Biochemist: The target is acyl carrier protein: MNNILESDVGKRVVAVISKKFNIKEEINGSANFINDFGADSIDVVELIMELEEEFGIEIPAEESEKILTADLAILYIQAHI

The starting binder is a nanobody: QVQLVESGGGLVQSGDSLRLSCTASGRLADLYAVGWYRQAPGKRRELVADIDDGYTIDYADSVKGRFTISRDNTKDTVYLQMNSLKPEDTAVYYCNALSAKPLYNYWGKGTQVTVSS

With each chain numbered sequentially, where do they meet?

Structural biologist: The nanobody surrounds the target's N-terminal M1, N2 and N3, covers a hydrophobic patch of I4, L72 and L75, and reaches loop residues E25, N28 and S30 with its framework. All structures and outcomes here are computed predictions, with no assay behind them.

Biochemist: Taking the starting design as the reference, what does T56I + N105Y do in the binder?

Structural biologist: It is predicted to be very harmful, with no reliable pose. T56 in CDR2 only grazes target N3, while N105 in CDR3 hydrogen-bonds to target T69. Tyrosine may be too bulky there, but neither substitution is isolated.

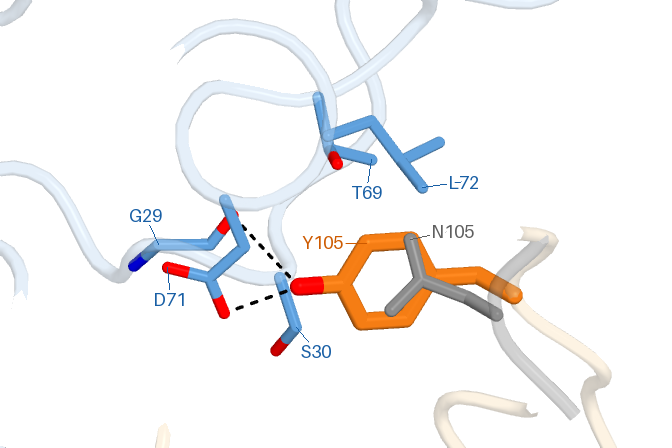
N105Y near target T69, D71 and L72, with the old side chain gray, the new one orange and target residues blue. In every panel, a dashed line is a polar contact in that particular model; the text follows the consensus of the predictions, so the two can differ.

Biochemist: And N96S + L103V, both in CDR3?

Structural biologist: That variant scores far below the reference and cannot be placed confidently. N96 lies against target M1, and L103 against L72 and L75. Shorter side chains may leave gaps at either spot.

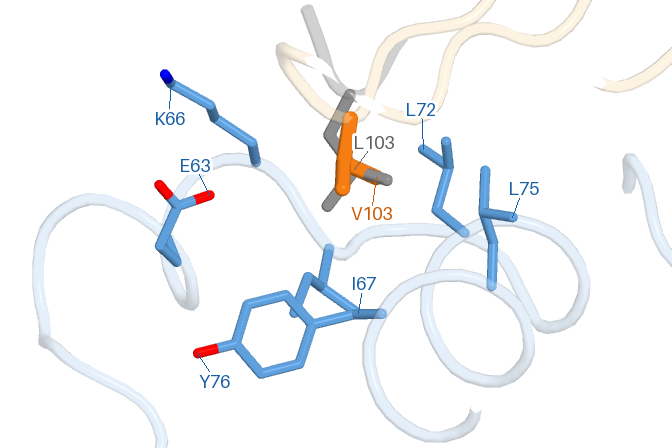
L103V near target L72, L75 and Y76.

Biochemist: What about D53N in CDR2?

Structural biologist: Predicted affinity is higher, so this becomes the reference. Removing a negative charge might suit an acidic target, but neither side chain touches it consistently, so contacts don't explain the gain.

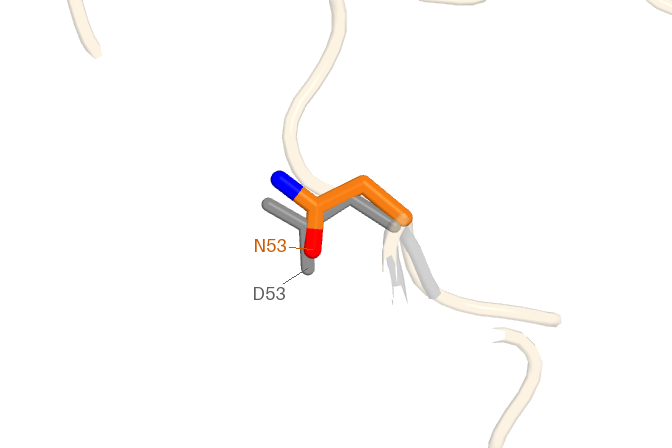
D53N, with no target residue close enough to draw.

Biochemist: D58Y + N105D?

Structural biologist: The calculation favors it, and both substitutions carry forward. In CDR2, Y58 still rests on target N2, without aspartate's hydrogen bond. D105 trades the T69 hydrogen bond for contact with target L72, which binder L98 loses. Those hydrogen bonds seem dispensable, though the source of the gain is unclear.

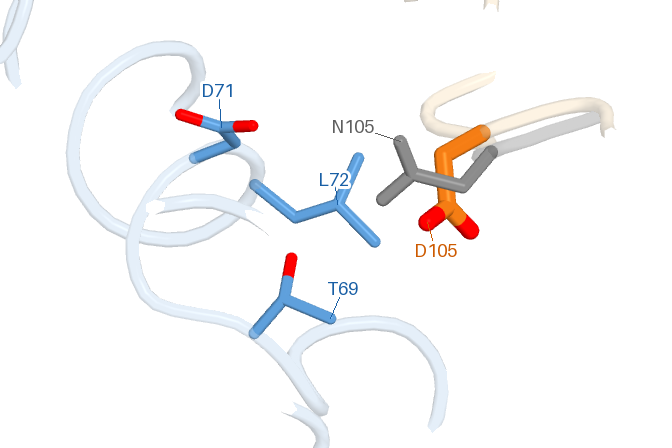
N105D beside target T69, D71 and L72.

Biochemist: How does G35S + D50N fare?

Structural biologist: It is strongly disfavored, giving no trustworthy pose. G35 in CDR1 brushes target M1, while D50 in CDR2 lies against M1 and hydrogen-bonds to the backbone of N2. Serine could crowd M1, or the amide could be a poorer acceptor than the carboxylate.

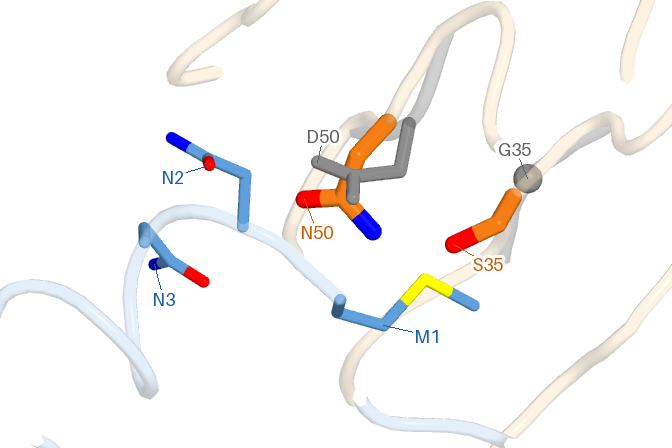
D50N + G35S, overlaid on the reference pose, near target M1, N2 and N3.

Biochemist: And D50S + D105N?

Structural biologist: Predicted affinity is much lower, and the pose is uncertain. D105 touches target L72, but asparagine is tolerated there in earlier references. That points to serine at 50, possibly too short to reach the N2 backbone.

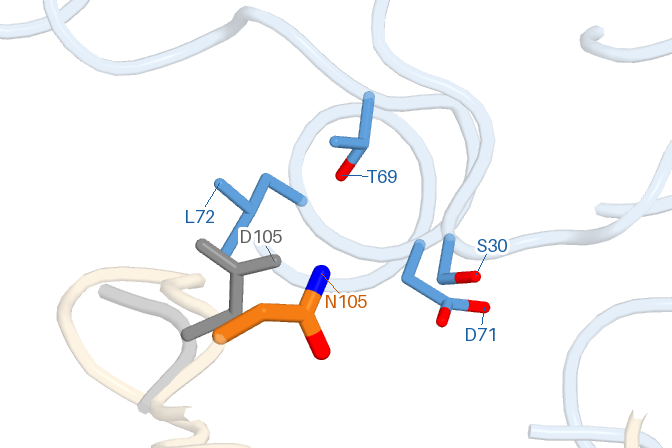
D105N, overlaid on the reference pose, near target T69, D71 and L72.

Biochemist: What happens with V34I + D52K?

Structural biologist: The variant falls far below the reference, with no dependable placement. V34 in CDR1 hardly meets target M1, whereas D52 in CDR2 hydrogen-bonds to N3. A long, positive lysine is an unlikely substitute for that acceptor, though isoleucine may contribute to the drop.

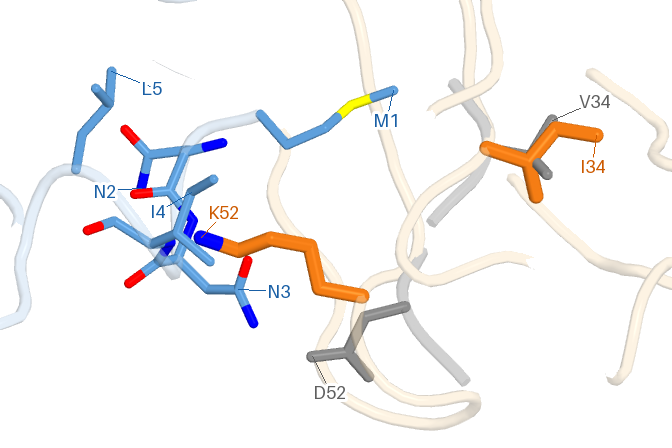
D52K + V34I, overlaid on the reference pose, near target M1, N3 and I4.

Biochemist: Y32I + L103R?

Structural biologist: The calculation heavily disfavors it and finds no convincing pose. Y32 in CDR1 covers target I4 and L75, and L103 now nestles among K66, I67, L72, L75 and Y76. Losing the ring or pushing a charge into that largely hydrophobic patch could each be costly.

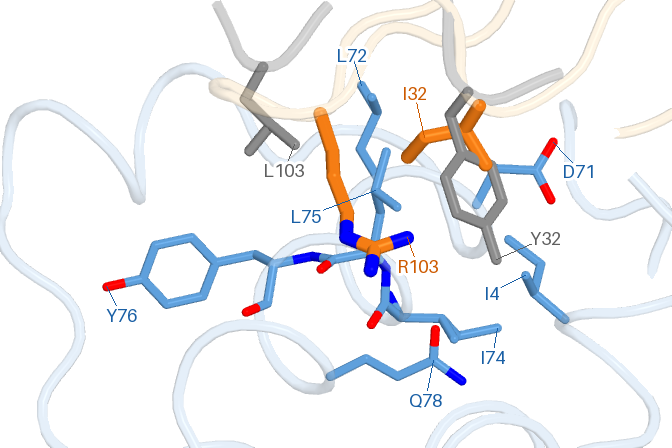
L103R + Y32I, overlaid on the reference pose, near target I4, L72, L75 and Y76.

Biochemist: What does A33M do in CDR1?

Structural biologist: It is predicted to be harmful. Alanine touches target M1, whereas methionine touches I4. Binder Y32 gains a hydrogen bond to Q78, but D50 loses its hold on M1 and N2, and D52 its bond to N3. The larger side chain apparently displaces the target's N-terminus.

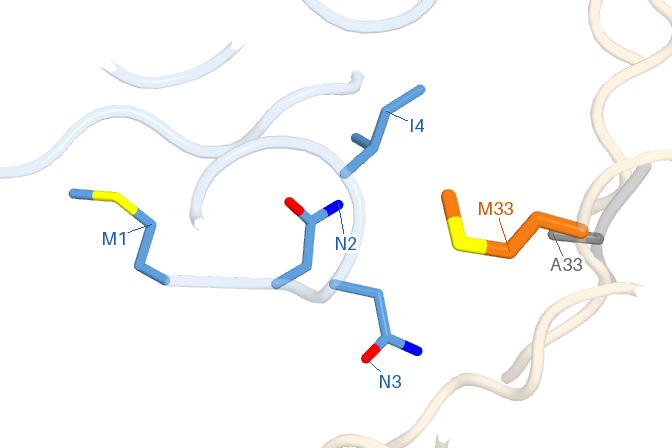
A33M beside target M1, N2, N3 and I4.

Biochemist: And L98Y in CDR3?

Structural biologist: Predicted affinity drops sharply, and no clear pose emerges. Leucine fits among target M1, D71 and L75, a space that probably cannot take a larger, rigid ring with a hydroxyl.

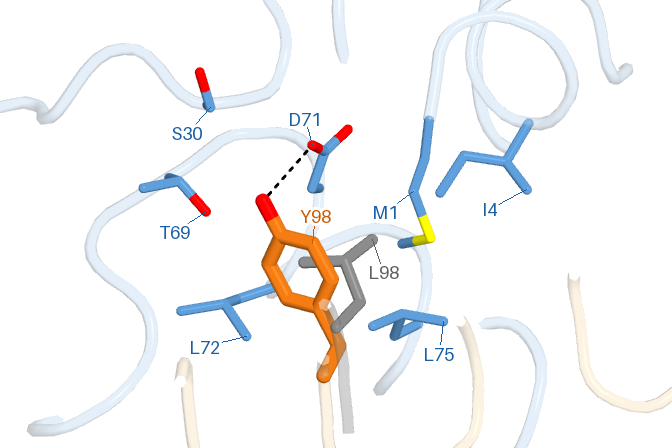
L98Y near target M1, D71 and L75.

Biochemist: G54E in CDR2?

Structural biologist: That is predicted to be harmless, but scores about level, so the reference stays. Neither residue makes lasting contact with the target, although binder L98 regains L72.

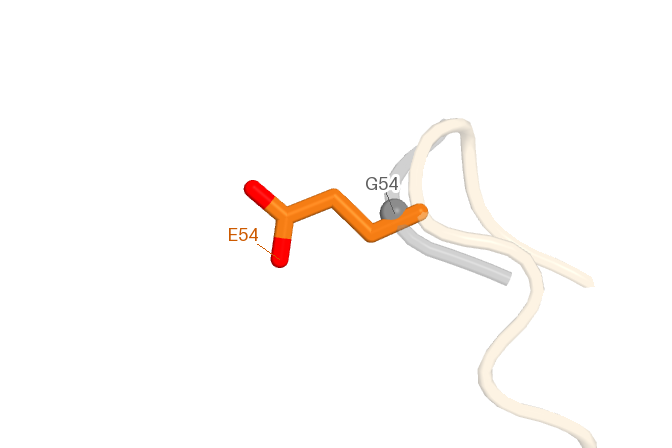
G54E, with no target residue close enough to draw.

Biochemist: What about D50S alone?

Structural biologist: It scores far below the reference, without a credible pose. This substitution is thus enough for a large predicted loss, presumably because serine cannot reproduce aspartate's contact with target M1 and its bond to the N2 backbone.

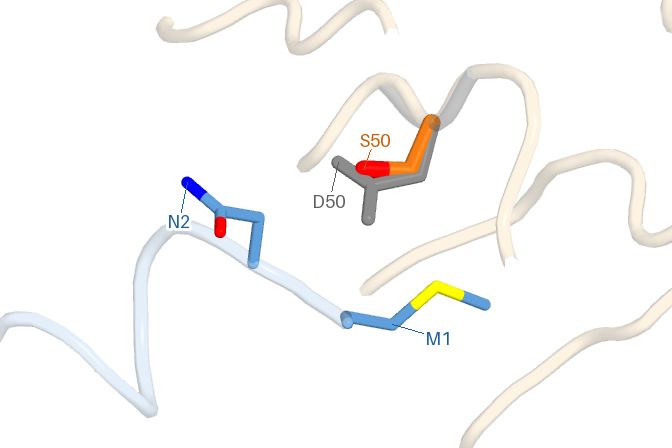
D50S, overlaid on the reference pose, near target M1 and N2.

Biochemist: How about Y32H + A100R?

Structural biologist: The pair is predicted to be very harmful. Histidine keeps target L75 but loses I4. In CDR3, A100 only skims L75, while arginine reaches A79. Binder D52 also loses its bond to N3. The smaller, more polar ring may cover the patch poorly, but arginine's share is unknown.

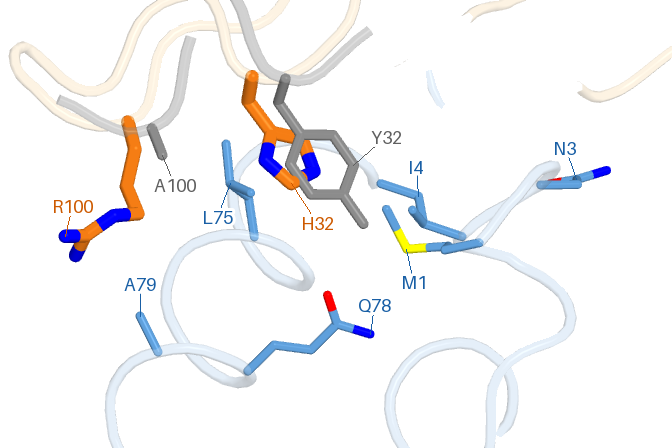
Y32H + A100R near target I4, L75 and A79.

Biochemist: G35E + D50H?

Structural biologist: It is strongly disfavored, and its placement is unreliable. Histidine replaces the carboxylate that holds the target's N2 backbone, while glutamate adds bulk and charge close to M1. Either could disrupt the fit.

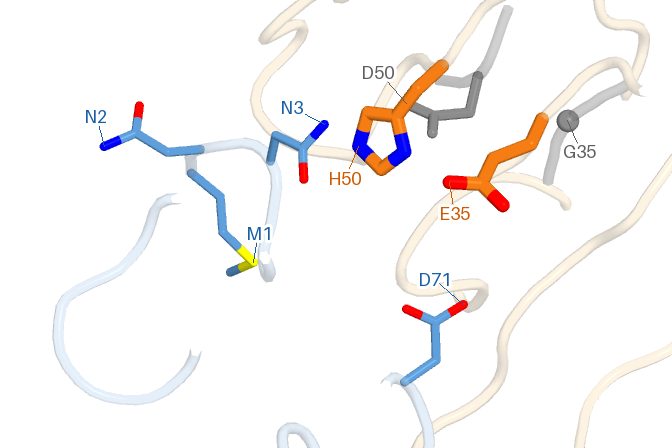
D50H + G35E near target M1, N2 and D71.

Biochemist: And A100F + Y104T in CDR3?

Structural biologist: Predicted affinity is essentially unchanged, so neither is kept. Phenylalanine lies on target L75 and A79, and binder L98 regains L72, while position 104 only grazes L72 either way. The added contact brings no net benefit in this pair.

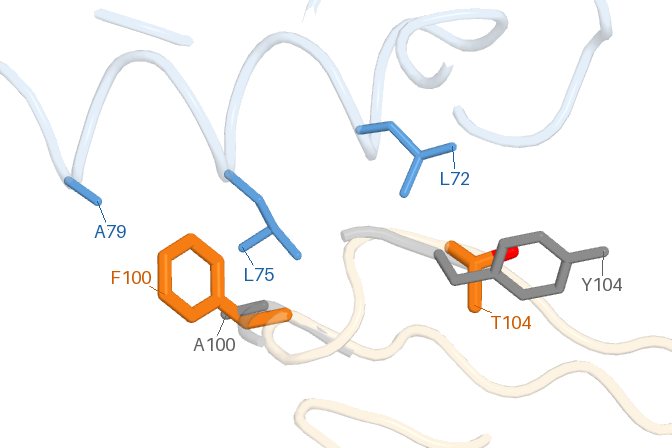
A100F + Y104T near target L72, L75 and A79.

Biochemist: What does G54E + Y104M give?

Structural biologist: It scores above the reference and replaces it. E54 still has no steady partner, and methionine, like tyrosine, just brushes target L72. G54E alone is neutral, which suggests Y104M or the combination is responsible, but the contacts don't show why.

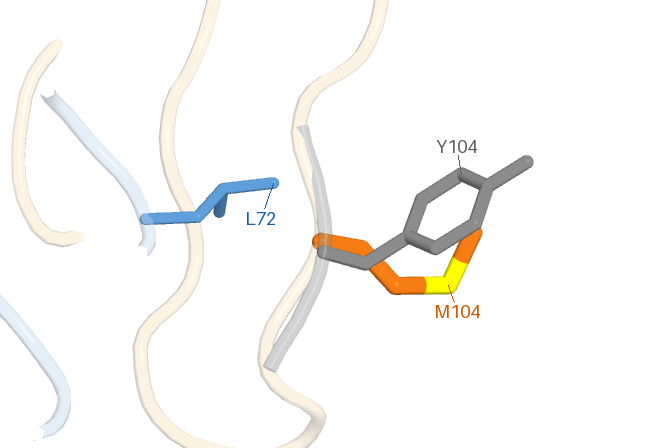
Y104M beside target L72.

Biochemist: Y58D + D105W?

Structural biologist: Predicted affinity is far lower, with no settled pose. Y58 rests on target N2, and D105 now sits at the fringe of T69 and L72. Earlier references tolerate D58, so tryptophan's bulk is the likelier cause, echoing the variant with tyrosine at 105.

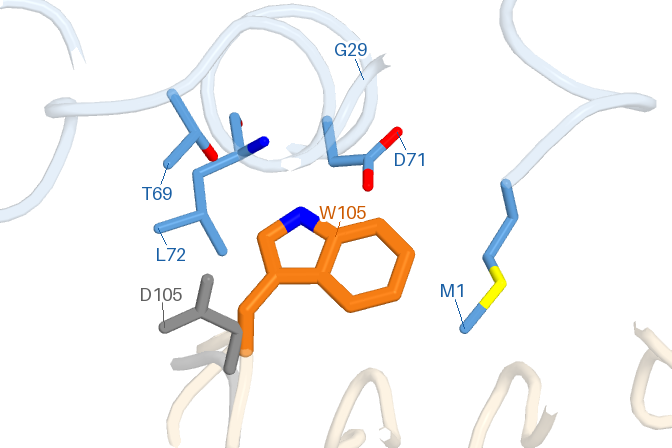
D105W, overlaid on the reference pose, near target T69, D71 and L72.

Biochemist: Which design comes out best overall?

Structural biologist: The one with D53N + G54E + D58Y + Y104M + N105D, which has a confidently modelled interface and scores far above the start: QVQLVESGGGLVQSGDSLRLSCTASGRLADLYAVGWYRQAPGKRRELVADIDNEYTIYYADSVKGRFTISRDNTKDTVYLQMNSLKPEDTAVYYCNALSAKPLMDYWGKGTQVTVSS

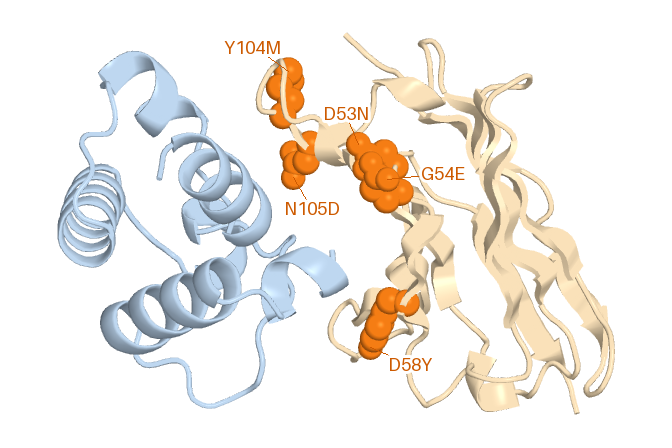
The final complex, with the target pale blue, the binder pale orange and side chains that differ from the start as orange spheres.

Biochemist: What does this target want from a binder?

Structural biologist: The predictions favor a close fit around its N-terminus. Binder A33, N96 and L98 surround target M1, while the aspartates at 50 and 52 hydrogen-bond to the N2 backbone and to N3. Single substitutions make the clearest case for a small residue at 33, aspartate at 50 and leucine at 98.

On the target's hydrophobic patch, they favor keeping the binder's aromatic Y32 over I4 and L75, and its aliphatic L103 against L72, L75 and Y76, though that evidence comes from paired substitutions. In the framework, which no variant probes, R44 and R45 form salt bridges with target E25 and D36, and Y37 and W107 lie against S30.

The predicted gains come from the rim and beyond, in variants with N53, Y58 plus D105, and E54 plus M104. The calculations argue against crowding target M1, replacing the binder's aspartates at 50 and 52, or, more tentatively, putting a large aromatic at 105.